The surface this nanobody covered was mostly loop, with exposed tyrosines, serines and prolines flanked by positively charged side chains. It belongs to an archaeal Mov34/MPN/PAD-1 family protein.

Target sequence: MYKIKREVLGAIIEASKNTYPHEFFGVLGGSPGEKIVDELIVVPATYGRNFTLIKSHLIPFDSKMIGTVHSHPSYSSRPSKQDIATFGKMGSIHLIIAYPFNSESFNAFDSKGIKTAIELI

Starting nanobody: QVQLVQSGGGLVQAGGSLRLSCAASVRISDLRGMGWYRQAPGKQRELVADIHRDGHTYYADSGKGRFTISRDNAKNTVYLQMNRLKPEDTAVYYCHAVGLKSPSDEAWGQGTQVTVSS

Structure prediction before any mutation:
């Protein structure tokens, strides 16, 4: 079961609120072996979800990407098919946080877009 | 288990209007939110509009300015008023809800066909 550090969720919440009404997109860093999300990696907004640009941006960070996070300006954390396509290319654990952007308004998904458990630590 | 029962829909000429209704089996104040998705043949199911328990509304670009979501807490019902309909709005429309205690607790209505002829 994946775990996420409280400070990382806090950063996600703040970024989502600051980006509203637009979608925030970020990269999750951490330990794939231990299944711990311990970092939010901010990428330039102009990259969008361009996998090649994002991977090139991450090279100096020693390949610590384990997944993604983005926000929805709606109440639902349900992934779109485009979201699921991104998940399949960009790691093992993916979060969607929905309005109003708090610890009760997000979900975690695997690379196929299937809901998965995540624990706040 | 939340059950959602939809009504409304049907065939309408372009420029016309329809109102979709969705009644919940629980108080809608006990839900995180309710909303409407649609799926045209061969396309992804996409969000149309939703309303959070605090009253905040969100509209996808495809219907912004033409569609209005509203609710009646006394009737446990959410409505989608669709004006100036276009053939591109033809789809099956699904009511959706998420439970208050868990964002993974979701429910879907049975779907209703909306067909807009030119």
């Amino acid at each position: 079961m994946y775990k996420i550090k409280r400070e990382v969720l806090g950063a996600i919440i703040e970024a989502s609120k600051n980006t509203y009404p637009h979608e925030f997109f970020g990269v999750l860093g951490g330990s794939p072996g231990e299944k711990i999300v311990d970092e939010l990696i901010v990428v330039p907004a102009t990259y969008g979800r361009n996998f090649t640009l994002i991977k090139s941006h991450l090279i100096p960070f020693d390949s610590k990407m384990i997944g993604t996070v983005h926000s929805h300006p709606s109440y639902s954390s349900r992934p779109s098919k485009q979201d699921i396509a991104t998940f399949g290319k960009m790691g093992s654990i993916h979060l969607i946080i929905a309005y109003p952007f708090n610890s009760e308004s997000f979900n975690a998904f695997d690379s196929k877009g299937i809901k998965t458990a995540i624990e706040l630590i | 288990q939340v059950q959602l029962v939809q009504s409304g829909g049907g065939l309408v000429q372009a420029g016309g209007s329809l109102r979709l209704s969705c009644a919940a089996s629980v108080r809608i104040s006990d839900l995180r939110g309710m909303g409407w998705y649609r799926q045209a043949p061969g396309k992804q199911r996409e969000l149309v509009a939703d309303i959070h328990r605090d009253g905040h509304t969100y509209y996808a670009d495809s219907g912004k300015g033409r569609f209005t979501i509203s609710r009646d807490n006394a009737k446990n019902t959410v409505y989608l008023q669709m004006n100036r309909l276009k053939p591109e709005d033809t789809a099956v429309y699904y009511c959706h809800a998420v439970g208050l205690k868990s964002p993974s607790d979701e429910a879907w209505g049975q779907g209703t066909q909306v067909t807009v002829s030119s």

Everything said here about binding was inferred from computed structures, with nothing measured. Numbering runs sequentially along each chain, without an antibody scheme. Mutations were always in the binder, and the residues they contacted are the target's.

## Step 1: Around Tyr75 and Arg78

The mutations were phenylalanine in place of Gly35, serine for Tyr58, aspartate for Ala97 and tyrosine for Glu106. Gly35's backbone had hydrogen-bonded to the target's Tyr75, which Ala97 grazed. Tyr58 had rested on Pro73 and Ser74, and Glu106 had salt-bridged Arg78.

Predicted affinity fell below the starting design's. No reliable pose emerged, though losing both an aromatic contact and a charge pair plausibly hurt.

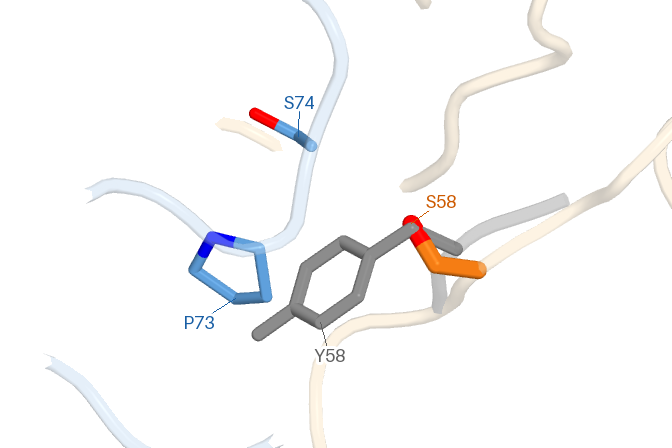
Serine in place of Tyr58, overlaid on the earlier pose near Pro73 and Ser74, with the old side chain gray, the new orange and target residues blue. These views use one predicted model apiece and draw its polar contacts as dashes; a bond that most other predictions lack is treated as absent in the text.

## Step 2: Met34 and CDR3

Glutamine replaced Met34, which brushed the target's Tyr75. Glycine replaced Pro103, which lay against Asn107, and histidine replaced Glu106, the partner of Arg78.

The set was likely detrimental to binding. Its pose was uncertain, but histidine would be a poor substitute for an acid beside arginine.

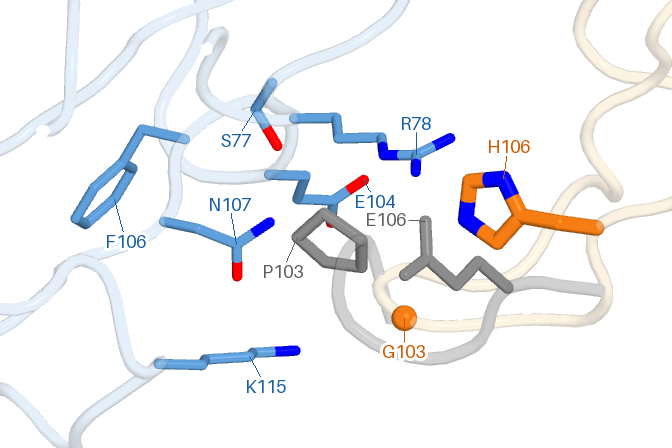
Glycine for Pro103 and histidine for Glu106, with the target's Arg78, Asn107 and Lys115.

## Step 3: Three neighbors of Tyr75

Alanine went in for Gly35, leucine for Asp50 and alanine for Val98. All three originals contacted the target's Tyr75, and Asp50 hydrogen-bonded to its backbone while touching Ser74.

The modelled grip loosened, without a dependable pose. Leucine's inability to make aspartate's hydrogen bond may have contributed.

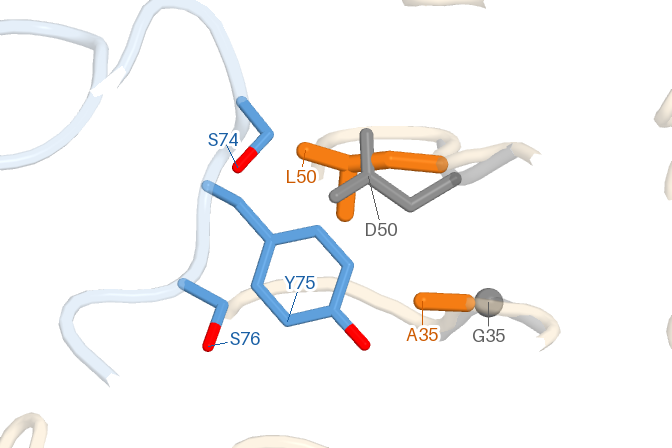
Leucine for Asp50 and alanine for Gly35, overlaid near the target's Ser74, Tyr75 and Ser76.

## Step 4: One ring and two acids

Phenylalanine replaced His52, which sat against the target's Tyr75 and Tyr99. Glutamates replaced Leu100, which had no stable partner, and Ser104, which touched Lys115.

The model suggested that this hindered recognition. Without a trustworthy pose, the cause stayed unclear.

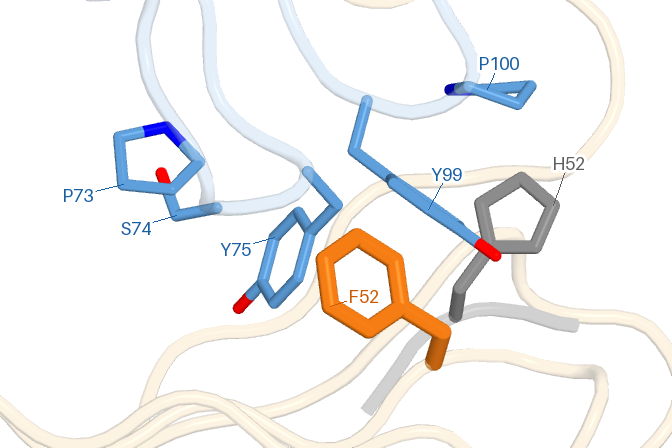
Phenylalanine for His52, with the target's Tyr75 and Tyr99.

## Step 5: All three loops

This step put tyrosine in place of Arg32, threonine for Gly33, lysine for His52 and leucine for His96. Arg32 had hydrogen-bonded to the target's Glu104 backbone. Gly33 had grazed Tyr75, both histidines had pressed against it, and His96 had also hydrogen-bonded to it.

Grafting these on weakened the predicted grip. The pose was unresolved, and no single mutation could be blamed. The starting design remained the current lead.

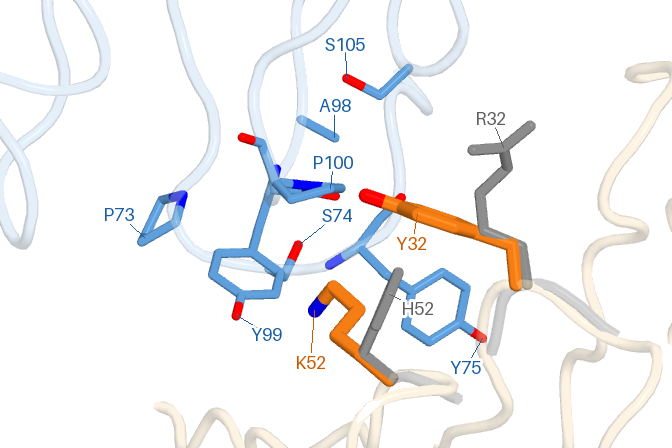
Tyrosine for Arg32 and lysine for His52, overlaid near the target's Tyr75 and Tyr99.

## Step 6: Along CDR3

Leucine replaced His96 and glutamate replaced Val98, both neighbors of the target's Tyr75. Glycines replaced Lys101, which had no lasting contact, and Ser104, beside Lys115.

Predicted affinity rose sharply, and this became the current lead. Glu98 kept the packing on Tyr75 and added a hydrogen bond to Ser76, while Leu96 and Gly104 barely reached the target. A backbone bond to Tyr75 shifted from Gly35 to Gly33. An acid plausibly suited this hydroxyl-rich patch, though the four mutations shared the credit.

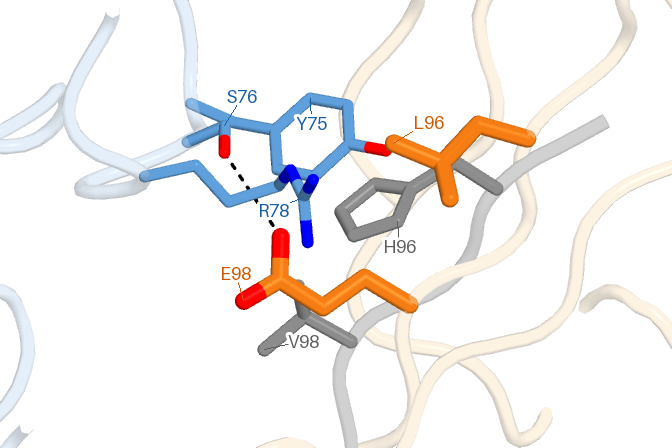
Leucine for His96 and glutamate for Val98, with the target's Tyr75, Ser76 and Arg78.

## Step 7: Ser102

Glycine went in place of Ser102, which hydrogen-bonded to the target's Lys115.

The mutation was likely beneficial for binding and was carried forward. Gly102 only skimmed Lys115, but Gly101's backbone now bonded to that lysine, and Pro103 settled against Ser77 and Arg78. Glycine's flexibility probably let the loop fit more closely.

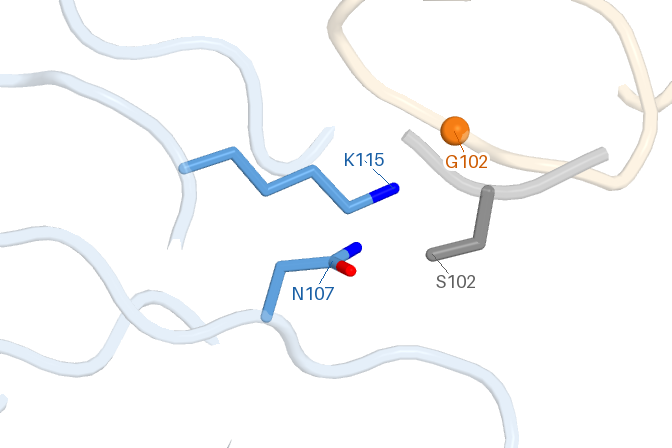
Glycine for Ser102 near the target's Asn107 and Lys115, with the old binder overlaid on the new pose.

## Step 8: Arg32 and the CDR3 loop

Histidine replaced Arg32, which lay on the target's Tyr75 and bonded to the Glu104 backbone. Proline replaced Gly99 and alanine replaced Leu100, neither a regular contact.

The computed grip tightened, giving a new current lead. His32 packed against Tyr75 and hydrogen-bonded to its backbone. Asp50 gained a bond to Ser74, and Glu98 added one to Tyr75 plus a salt bridge to Arg78. The Gly101 bond to Lys115 and the Pro103 contact with Ser77 disappeared. Pro99 and Ala100 stayed off the target, so any help from them was presumably through loop shape.

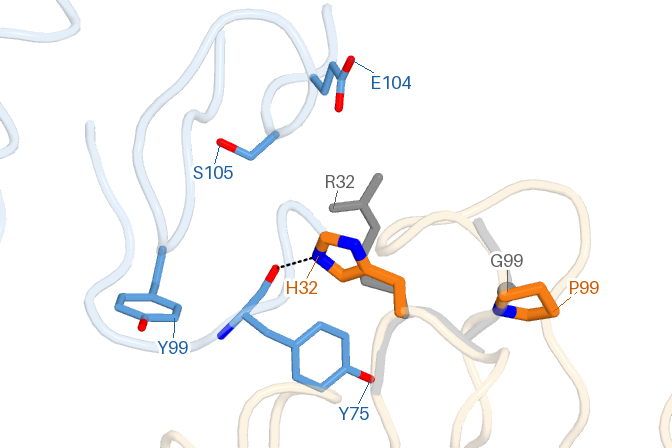
Histidine for Arg32 and proline for Gly99, with the target's Tyr75, Tyr99 and Glu104.

## Step 9: Glu98

Isoleucine went in place of Glu98, which linked the target's Tyr75, Ser76 and Arg78.

The model suggested much poorer recognition and found no convincing pose. Isoleucine can neither hydrogen-bond through its side chain nor pair with arginine, which probably explains the loss.

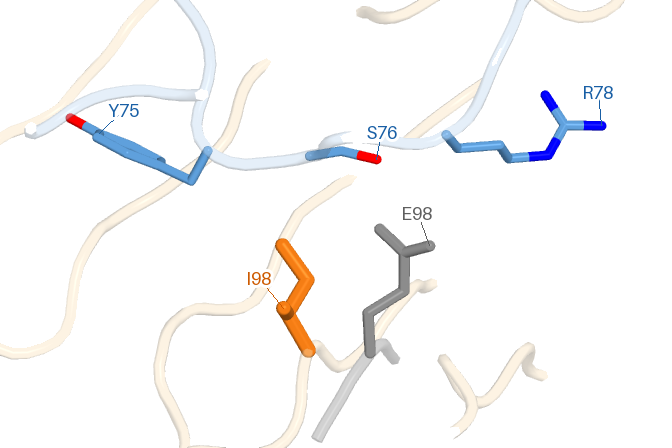
Isoleucine for Glu98, with the target's Tyr75, Ser76 and Arg78.

## Step 10: Two glycines, Asp50 and Leu96

Arginine replaced Gly33 and valine replaced Leu96, both at the fringe of the target's Tyr75. Isoleucine replaced Asp50, bonded to Ser74, and valine replaced Gly101, whose backbone bonded to Ser77.

Adding these greatly loosened the predicted grip and left the pose uncertain. Crowding at either glycine site, or the missing aspartate, could have been responsible.

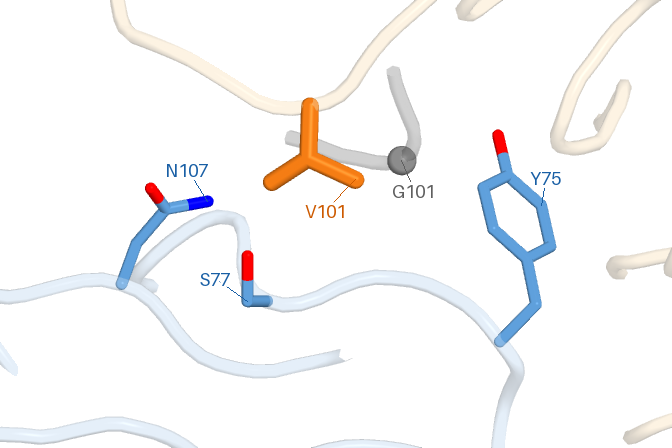
Valine for Gly101, overlaid near the target's Tyr75, Ser77 and Asn107.

## Step 11: Four contact residues

Lysine replaced His32 on the target's Tyr75, and phenylalanine replaced Tyr58 on Pro73 and Ser74. Glutamine replaced Glu98, a partner of Arg78. Serine replaced Pro103, which by now lay against Arg78, Pro79 and Phe109 and bonded to Lys115 through its backbone.

Expected affinity dropped steeply. Phe58 kept its packing, but Lys32 and Gln98 touched Tyr75 without hydrogen bonds, the Glu98 salt bridge vanished, and Ser103 drifted out of contact. Asp50 and Gly101 lost their bonds too, suggesting that packing alone was insufficient.

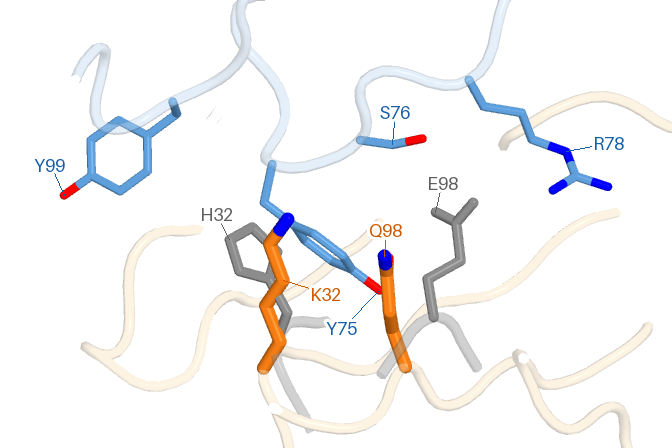
Glutamine for Glu98 and lysine for His32, with the target's Tyr75, Ser76 and Arg78.

## Step 12: A methyl at position 33

Alanine went in place of Gly33, which just brushed the target's Tyr75.

This was likely very detrimental to binding. Ala33 still only grazed Tyr75. Asp50 traded its Ser74 bond for the Tyr75 backbone and Thr57 gained a bond to Tyr75, but His32 and Asp54 lost their packing on Tyr75 and Tyr99, respectively. Even a methyl group apparently disturbed the fit.

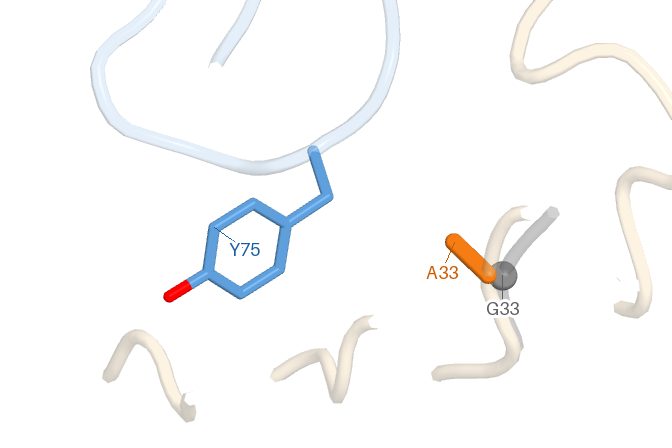
Alanine for Gly33, with the target's Tyr75.

## Step 13: CDR2 and CDR3

Methionine replaced Ile51, near the target's Tyr75, and serine replaced Asp54, bonded to Tyr99. Tyrosine replaced Gly102, which skimmed Ser76 through Arg78 and Asn107, and glutamine replaced Glu106, paired with Arg78.

The modelled grip became far looser, with no settled pose. Added bulk at position 102 and the loss of two acids were plausible causes.

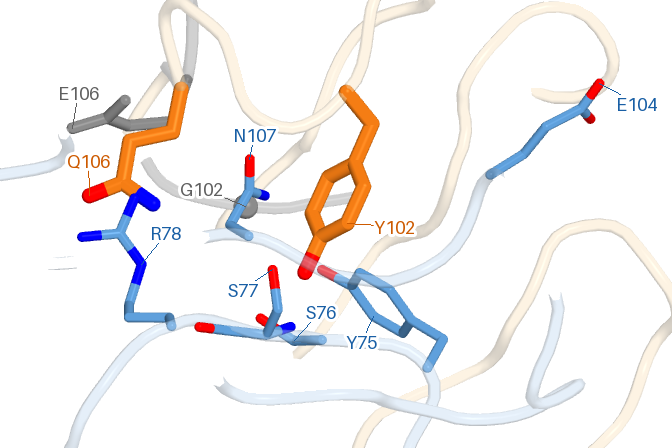
Tyrosine for Gly102 and glutamine for Glu106, overlaid near the target's Ser77, Arg78 and Asn107.

## Step 14: A ring at position 33

Phenylalanine went in place of Gly33, at the edge of the target's Tyr75.

The model suggested severely hindered recognition and offered no reliable pose. As with alanine, the position seemed to lack room or to need glycine's backbone freedom.

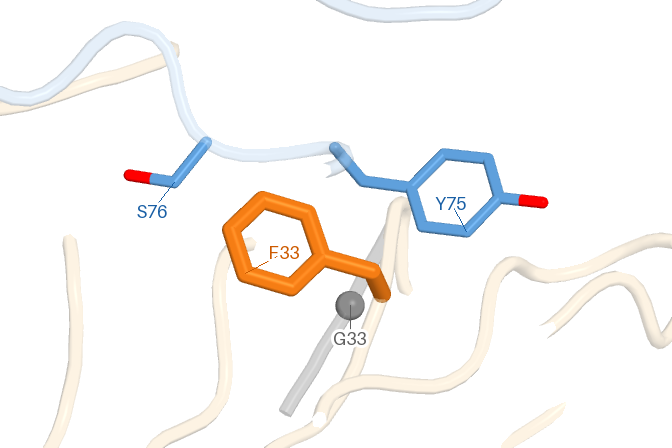
Phenylalanine for Gly33, with the target's Tyr75 and Ser76.

## Step 15: Leu96

Methionine replaced Leu96, which lightly touched the target's Tyr75 and Arg78.

The swap loosened the predicted grip considerably. Met96 made the same faint contacts, and Met34 gained a backbone bond to Tyr75. However, Asp50 lost its bond to Ser74, and Glu98 lost its Tyr75 hydrogen bond and Arg78 salt bridge. Leucine's branched shape may have helped position those acids.

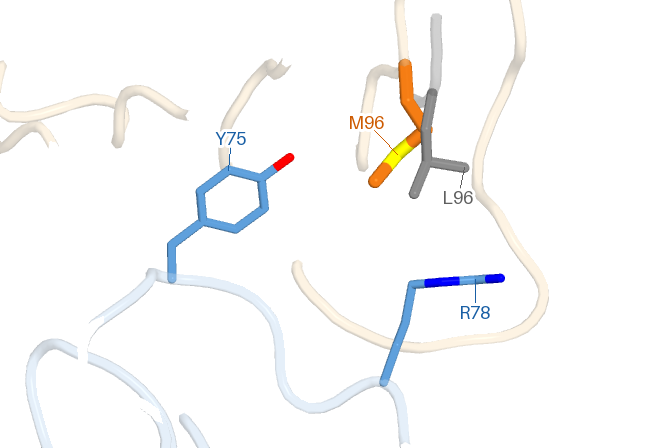
Methionine for Leu96, with the target's Tyr75 and Arg78.

## Step 16: Tyr58, Leu96 and Pro103

Phenylalanine replaced Tyr58 on the target's Pro73 and Ser74, lysine replaced Leu96 near Arg78, and glutamate replaced Pro103 against Arg78, Pro79 and Phe109.

Predicted affinity fell heavily, and the pose was doubtful. Lysine may have repelled Arg78, while glutamate probably suited proline's largely nonpolar seat poorly.

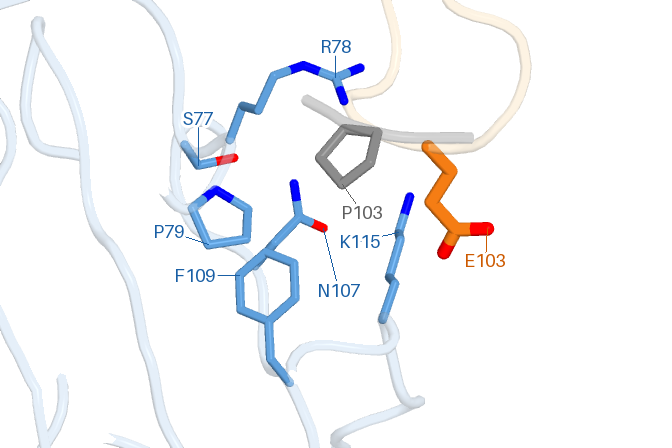
Glutamate for Pro103, overlaid near the target's Arg78, Pro79 and Phe109.

## What the predictions favor

The best design came from step 8 and included the mutations of steps 6 and 7. It had a confidently modelled interface and far stronger predicted binding than the start.

Final nanobody: QVQLVQSGGGLVQAGGSLRLSCAASVRISDLHGMGWYRQAPGKQRELVADIHRDGHTYYADSGKGRFTISRDNAKNTVYLQMNRLKPEDTAVYYCLAEPAGGPGDEAWGQGTQVTVSS

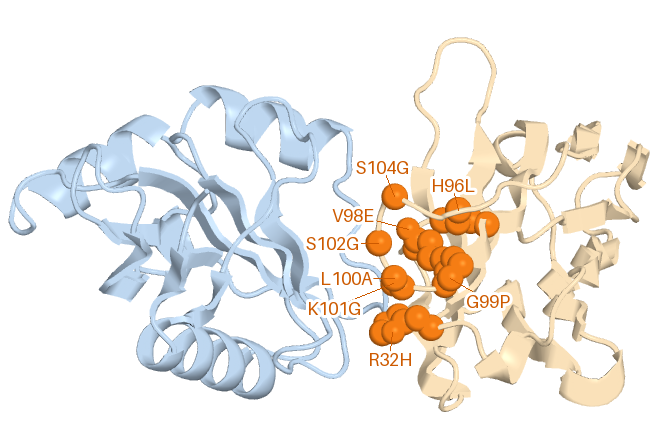
The final complex, with the target pale blue, the binder pale orange and side chains that differ from the start as orange spheres.

The predictions favored surrounding the target's Tyr75 with side chains able to both pack and hydrogen-bond: the binder's His32, Asp50 and Glu98. Glu98 and Glu106 supplied negative charge for the target's Arg78, and Pro103 covered Pro79 and Phe109. In CDR2, His52, Asp54 and His56 met the target's Tyr99, and Tyr58 covered Pro73 and Ser74, though none was tested alone.

Positions with little direct contact mattered too, with glycine preferred at the binder's 33 and 102 and leucine over methionine at 96. The clearest things to avoid were a side chain at 33 and a hydrophobic replacement for Glu98. Combined mutations also hinted against removing the acids at 50 and 106 or crowding the glycines of CDR3.